# Reading an antibody interface, side chain by side chain

The target, a cytoplasmic protein from the Bacteroidota/Chlorobiota group: MDKQILIDLVTKRMPFGKYKGKLLCDIPEHYLVWMHGQGFPEGKLGMWLHTLYEIRLNGLEDILRELRRNY

The starting antibody Fv: VH: QVQLVQSGAEVKKPGSSVKVSCKASGGDFDGSQFSWVRQAPGQGLEYLGEVFPGLGSINYNKKFKGRVTITADKSTSTAYMELSSLRSEDTAVYYCARIIYEDGKPHLSFEYWGQGTMVTVSS VL: DVVMTQSPLSLPVTLGQPASISCRSSQSLVTRNGVNHLNWFQQRPGQSPRRLIYKATNRDSGVPDRFSGSGSGTDFTLKISRVEAEDVGVYYCMQRTHSPSTFGQGTKLEIK

Structure prediction before any mutation:
Amino acid sequence: MDKQILIDLVTKRMPFGKYKGKLLCDIPEHYLVWMHGQGFPEGKLGMWLHTLYEIRLNGLEDILRELRRNY
Amino acid sequence: QVQLVQSGAEVKKPGSSVKVSCKASGGDFDGSQFSWVRQAPGQGLEYLGEVFPGLGSINYNKKFKGRVTITADKSTSTAYMELSSLRSEDTAVYYCARIIYEDGKPHLSFEYWGQGTMVTVSS
Amino acid sequence: DVVMTQSPLSLPVTLGQPASISCRSSQSLVTRNGVNHLNWFQQRPGQSPRRLIYKATNRDSGVPDRFSGSGSGTDFTLKISRVEAEDVGVYYCMQRTHSPSTFGQGTKLEIK
Repeated sequence: MDKQILIDLVTKRMPFGKYKGKLLCDIPEHYLVWMHGQGFPEGKLGMWLHTLYEIRLNGLEDILRELRRNY
Repeated sequence: QVQLVQSGAEVKKPGSSVKVSCKASGGDFDGSQFSWVRQAPGQGLEYLGEVFPGLGSINYNKKFKGRVTITADKSTSTAYMELSSLRSEDTAVYYCARIIYEDGKPHLSFEYWGQGTMVTVSS
Repeated sequence: DVVMTQSPLSLPVTLGQPASISCRSSQSLVTRNGVNHLNWFQQRPGQSPRRLIYKATNRDSGVPDRFSGSGSGTDFTLKISRVEAEDVGVYYCMQRTHSPSTFGQGTKLEIK
């Protein structure tokens, strides 16, 4: 997994919708599960959200917490 | 009520630069993605790149790397594409396109296109 | 770059008859969650392109239900169940799964 993608998850903010302005890493899990069922958006945003979904599915949130302290 | 209005036609000399504007009305500027596509006379469509202002994300077609600069200005709700070192083969209509995601349904989108800007490169 | 190949490139059709346009990609367009980011566009003479279909099968708002998209992976089809005069133009497929986005070469639909 590219380290830059992980950095983006703790620095980029949701650009639209219910969680607009919230850091991607702070988007609630239930919303990511719902989006996974509907299909993530195209492009980098979709790739970021899908990656976040998989990090949470595999219980790897500690990686994001460590990165967030530096950003 | 979503509209994209592009700047007017331009005639340029080889080696110069052109900057095409795409003014967006309606919707949330930062929540939209803006793409640039060109079409040479009698030819198909070619993707140049895109910007997602709210993400600060920019992506370029590597074919044009170094010659294309894509930017966005939230204060004027305007996206820009600048092409440098112009050649005769850059003669084309340049389009901007905008993808807006439905509020509450991010899996659904709407796509809008500007009217096109003819750029003619001739000596 | 992902190559998008359309077939046929020229499609003369009798009014009221069906039309079918094929689009093949050099790489699979399926994302990890099963979505194909394959779009279809219509460009009428003298006009800007207009998106008809996105995510391979989703018809845009305001697009007549005689247009439908199908396919997955590398093979996709746009169908028009009954061609009308207003359908004259050039049709393009485009993939957004892989960077950069790429278009097919276009299919010119005309009434014979």

The target site combines two loops, around Phe16 and Glu42, with helices bearing Trp34, Lys44 and Glu54. Numbering runs sequentially along each chain. All structures and binding effects here are computed, not measured. Each design is compared with its parent, the best so far.

## The central patch and its light-chain border

Would heavy-chain p.His107Leu make a better binder? Probably, yes. In CDR-H3, histidine touches target Trp34 and hydrogen-bonds to Gln38. Leucine instead nestles against target Trp34, Met35 and Pro41, a greasy patch that plausibly prefers a nonpolar partner. Heavy-chain Pro106 loses contacts, but heavy-chain Asp103 gains hydrogen bonds to target Tyr31 and the Lys18 backbone. This design becomes the parent.

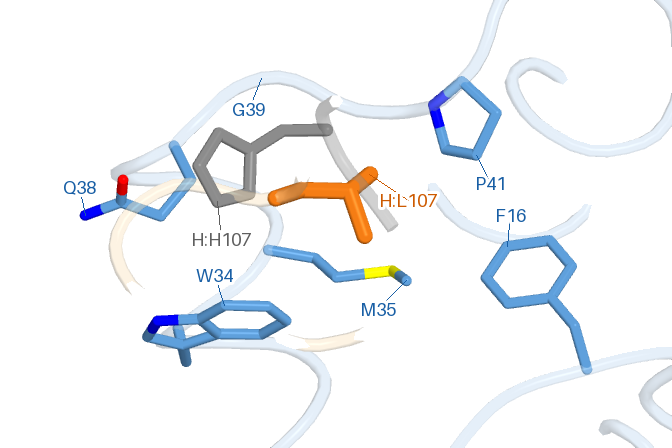
Heavy-chain p.His107Leu, with the old side chain gray, the new one orange, and target residues including Trp34, Met35 and Pro41 blue. Each close-up shows one of several predicted models, with close polar atoms joined by dashes; a bond that most other predictions lack is treated as absent in the text.

Would heavy-chain p.Gly31Met + light-chain p.His37Trp change binding? Yes, it is predicted to be far weaker. The CDR-H1 glycine grazes target Pro15 and Phe16, while the CDR-L1 histidine rests against target Glu42. Both replacements add bulk, but without a reliable model of the complex, crowding is only a guess.

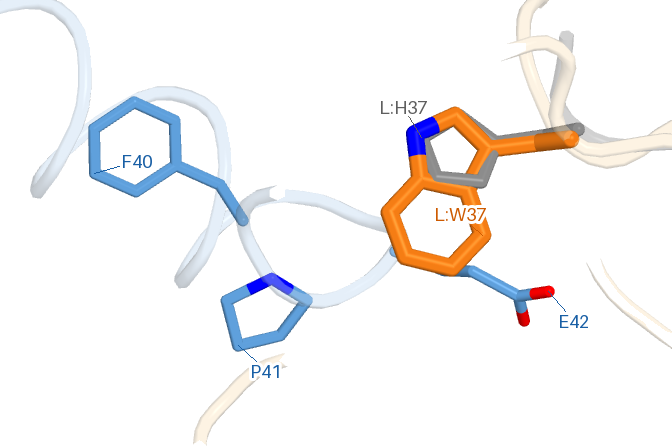
Light-chain p.His37Trp, overlaid on the parent's pose beside target Phe40, Pro41 and Glu42.

Suppose heavy-chain p.Phe52Ile + light-chain p.His37Lys were introduced: what would happen? Binding would probably weaken sharply. The CDR-H2 ring that meets target Pro15, Phe16 and Leu45 disappears, as does the histidine beside target Glu42. The new complex cannot be placed confidently, and either edit could be responsible.

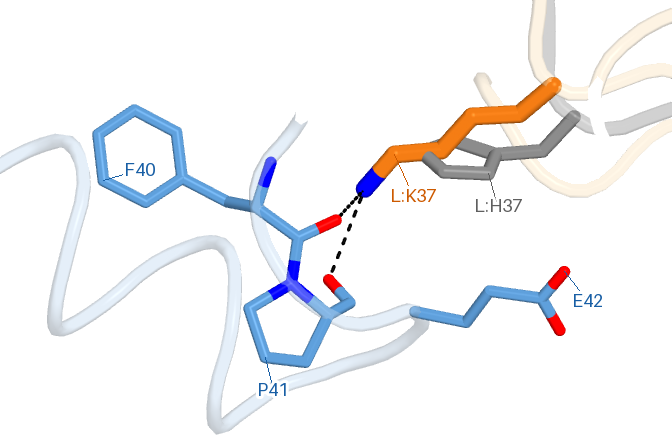
Light-chain p.His37Lys near target Phe40, Pro41 and Glu42.

What does light-chain p.Asn33Asp + p.Val35Phe do? It enhances predicted binding, and both CDR-L1 edits carry forward. Asparagine touches target His36 and His50; aspartate keeps the latter and hydrogen-bonds to the target's Phe40 backbone. Where valine skims target Gly39, phenylalanine covers Gly37, Gln38 and Gly39. Glycines leave backbone accessible to a flat ring, though the credit belongs to the pair.

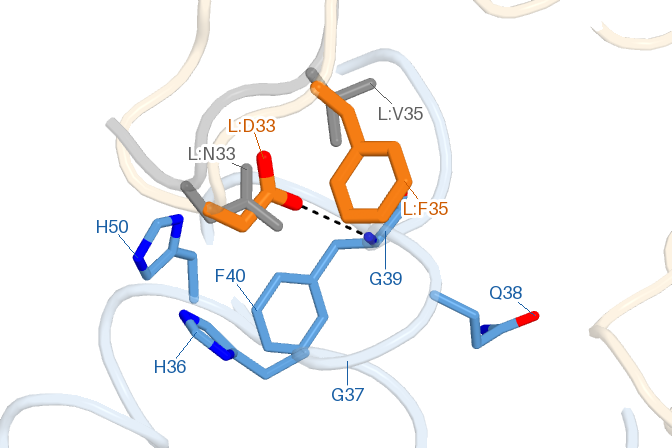
Light-chain p.Asn33Asp + p.Val35Phe against target His36 through Phe40, and His50.

## Around the rim

True or false: would heavy-chain p.Gly31Asn cost some binding? True, according to the prediction. Glycine only brushes target Pro15, whereas asparagine reaches Phe16. That added contact does not explain the loss; perhaps CDR-H1 needs glycine's backbone freedom.

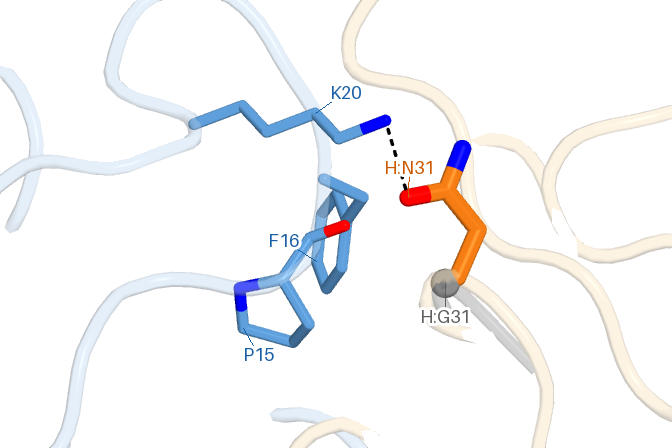
Heavy-chain p.Gly31Asn near target Pro15, Phe16 and Lys20.

Would light-chain p.Asp33Ser improve the binder? Probably not; it looks unchanged. Serine touches target His36, giving up aspartate's contacts with Phe40 and His50, and light-chain Lys55 lets go of target Gly39. The hydrogen bond to the target's Phe40 backbone seems dispensable. The parent stays.

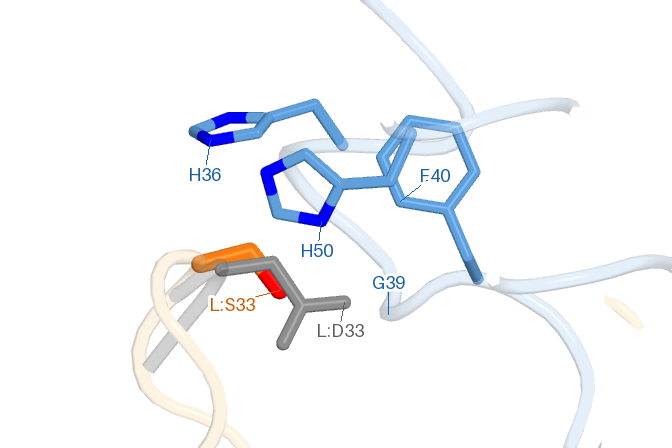
Light-chain p.Asp33Ser among target His36, Gly39, Phe40 and His50.

Would heavy-chain p.Ser57Asp + p.Pro106Lys bind any differently from the parent? Yes, far more strongly in the model, and both edits are kept. In CDR-H2, serine hardly reaches target Lys44, while aspartate forms a salt bridge with it. In CDR-H3, lysine touches target Gln38 just as proline does, but heavy-chain Asp103 now meets target Trp34, and heavy-chain Lys105 gains a backbone hydrogen bond to it. Charge pairing and a less constrained loop may both help.

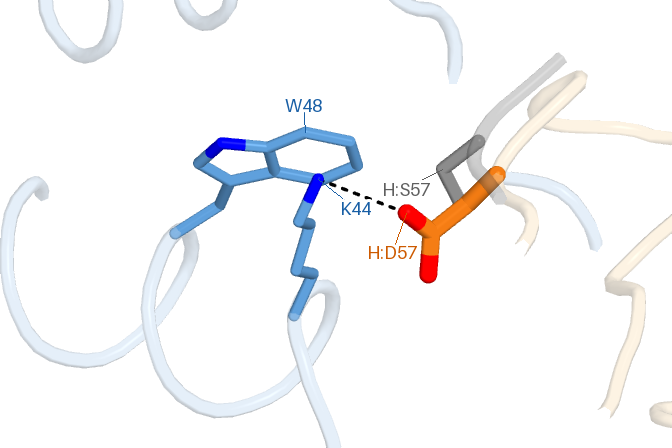
Heavy-chain p.Ser57Asp beside target Lys44 and Trp48.

What would happen with light-chain p.Arg32Thr + p.Arg96Asp? Binding would probably weaken. These arginines, in CDR-L1 and CDR-L3, form salt bridges with target Glu54 and Glu42, respectively. Threonine offers a hydrogen bond to target His50 instead, while aspartate puts a negative charge beside Glu42. Lost charge complementarity is the likely cost.

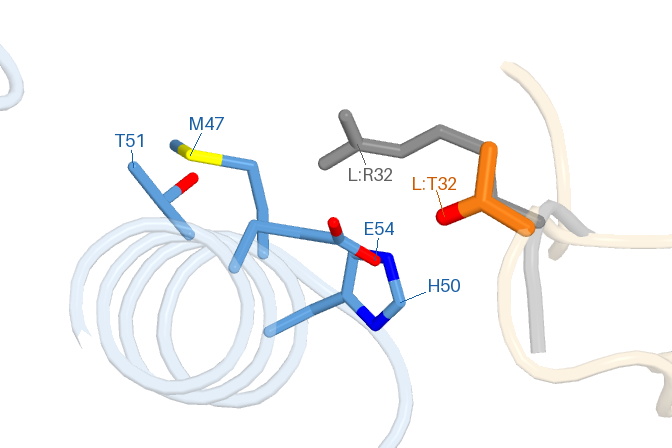
Light-chain p.Arg32Thr near target His50 and Glu54.

What does light-chain p.Phe35Val + p.His98Tyr do? It leaves predicted binding about the same, and neither edit is kept. Valine retains only target Gly39 from the ring's footprint, and neither side chain at light-chain position 98 holds a lasting target contact. The ring's extra coverage appears optional in this parent.

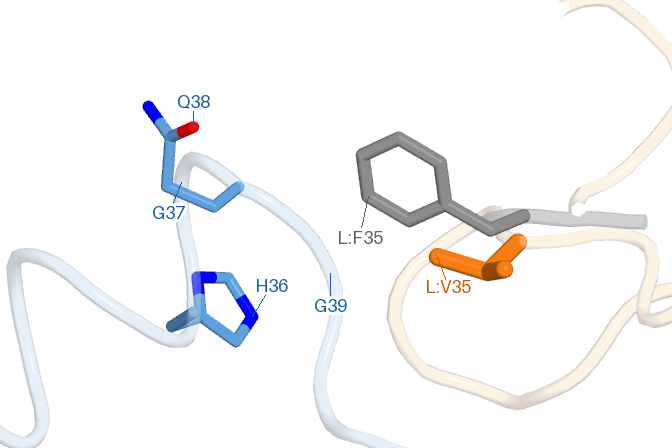
Light-chain p.Phe35Val alongside target His36 through Gly39.

## Across the heavy-chain loops

True or false: would heavy-chain p.Asn59Trp + p.Asp103Leu sacrifice binding? True, and the predicted loss is large. Asparagine grazes target Lys44, while tryptophan finds no stable partner. In CDR-H3, leucine lies against target Phe16, Gly17 and Trp34 but cannot reproduce aspartate's hydrogen bonds to Tyr31 and the Lys18 backbone. Heavy-chain Leu107 also loses contacts. The missing polar anchor is a plausible cause, though it is not isolated.

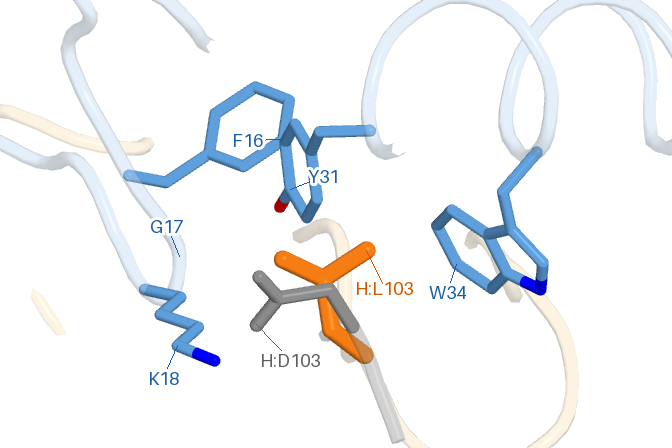
Heavy-chain p.Asp103Leu near target Lys18, Tyr31 and Trp34.

Would heavy-chain p.Phe52Tyr + p.Lys106Pro make the binder better? Probably not; it looks worse. Tyrosine keeps phenylalanine's contacts with target Pro15 and Leu45. Proline only skims target Gln38, where lysine makes firmer contact, and the backbone hydrogen bond between heavy-chain Lys105 and target Trp34 disappears. That hints at a less suitable CDR-H3 shape, without clearing tyrosine's hydroxyl.

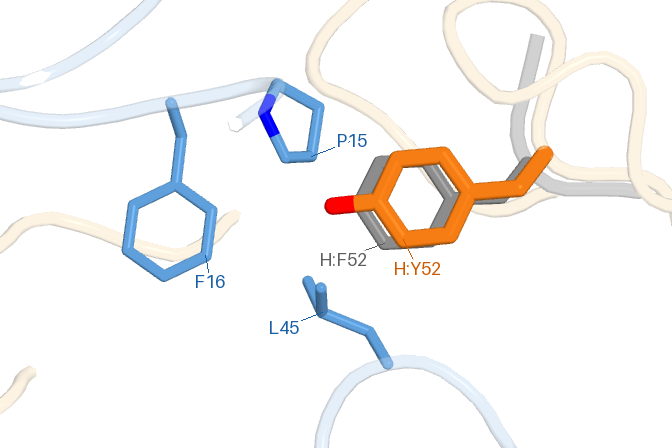
Heavy-chain p.Phe52Tyr beside target Pro15, Phe16 and Leu45.

Would heavy-chain p.Gln33Val alter binding? No, essentially no change is predicted. This CDR-H1 glutamine scarcely reaches target Glu42, and valine makes no persistent contact, so there seems little to lose. The parent stands.

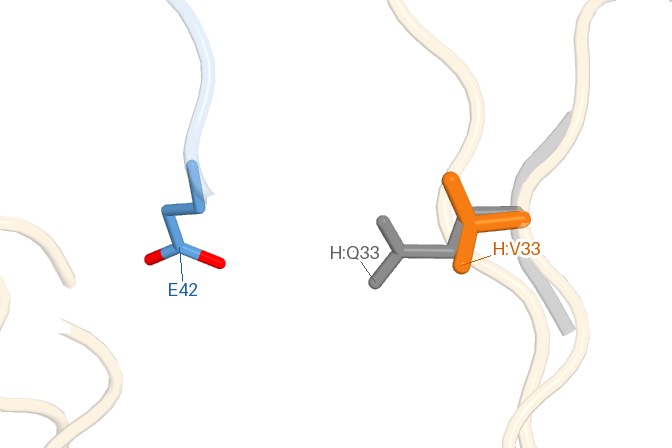
Heavy-chain p.Gln33Val near target Glu42.

Suppose the binder carried heavy-chain p.Asp28Glu + p.Tyr101Phe: what then? Probably little change at all. In CDR-H1, glutamate preserves the salt bridge to target Lys20. In CDR-H3, phenylalanine sits against target Phe16 and Pro41 as tyrosine does, suggesting the hydroxyl adds little. Neither edit carries forward.

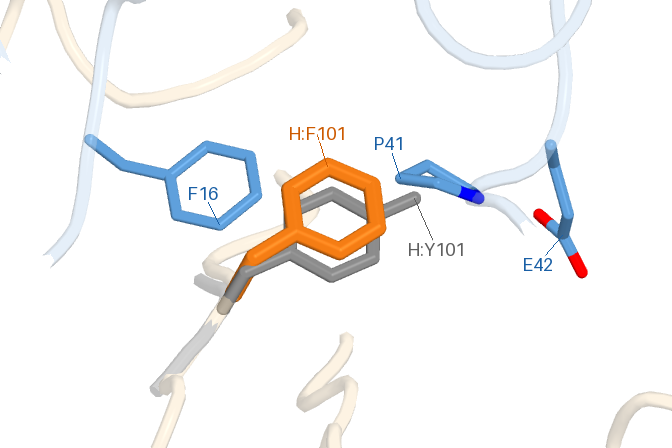
Heavy-chain p.Tyr101Phe near target Phe16, Pro41 and Glu42.

What does heavy-chain p.Leu55Gly + p.Asp103Glu do? It severely impairs predicted binding. The CDR-H2 leucine fits against target Pro15, Leu45 and Trp48 and makes a backbone hydrogen bond to Lys12; glycine leaves only glancing contacts. Glutamate keeps aspartate's hydrogen bonds but loses target Trp34. The vacated hydrophobic patch is the likelier culprit, although the longer acid may contribute.

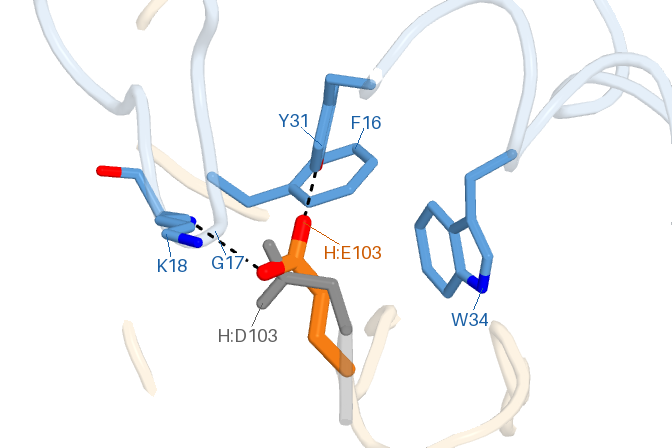
Heavy-chain p.Asp103Glu near target Lys18, Tyr31 and Trp34.

## CDR-L1 and the wider interface

True or false: would light-chain p.Asp33Asn cost binding? False; predicted binding is about the same, and the parent stays. Asparagine trades the hydrogen bond to the target's Phe40 backbone for one to its His36 backbone, while touching Phe40 and His50. This position seems to accept several small polar residues.

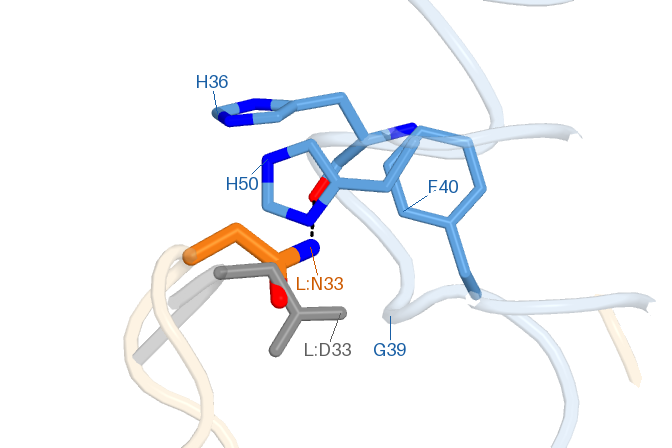
Light-chain p.Asp33Asn among target His36, Phe40 and His50.

The best design overall combines heavy-chain p.Ser57Asp + p.Pro106Lys + p.His107Leu with light-chain p.Asn33Asp + p.Val35Phe. Its interface is confidently modelled, and it is predicted to bind far better than the start.

Its sequence: VH: QVQLVQSGAEVKKPGSSVKVSCKASGGDFDGSQFSWVRQAPGQGLEYLGEVFPGLGDINYNKKFKGRVTITADKSTSTAYMELSSLRSEDTAVYYCARIIYEDGKKLLSFEYWGQGTMVTVSS VL: DVVMTQSPLSLPVTLGQPASISCRSSQSLVTRDGFNHLNWFQQRPGQSPRRLIYKATNRDSGVPDRFSGSGSGTDFTLKISRVEAEDVGVYYCMQRTHSPSTFGQGTKLEIK

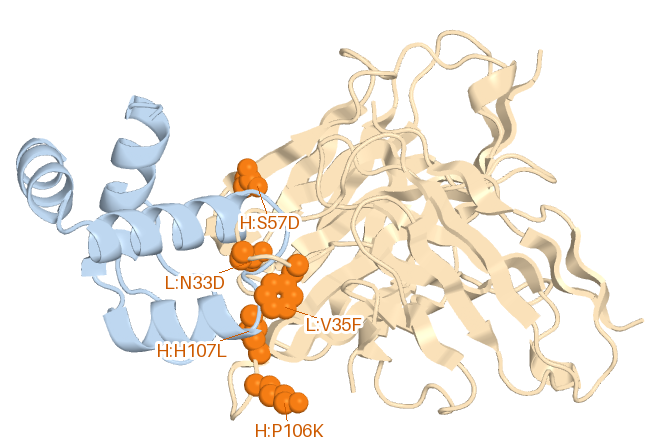
The whole final complex, with the target pale blue, the binder pale orange, and side chains that differ from the start as orange spheres.

On the heavy chain, the predictions favor a nonpolar center: leucine at 107 against target Trp34, Met35 and Pro41, probably supported by leucine at 55, phenylalanine at 52 and either tyrosine or phenylalanine at 101. Around it, they favor acids at heavy-chain 28 and 57 facing target Lys20 and Lys44, a hydrogen-bonding aspartate at heavy-chain 103, and lysine over proline at 106.

On the light chain, they favor arginines at 32 and 96 opposite the target's glutamates, and histidine at 37, while positions 33 and 35 look more forgiving. Much of this evidence comes from paired edits, but it argues against replacing heavy-chain Gly31, stripping away heavy-chain Leu55, making heavy-chain Asp103 nonpolar, or placing an acid beside target Glu42.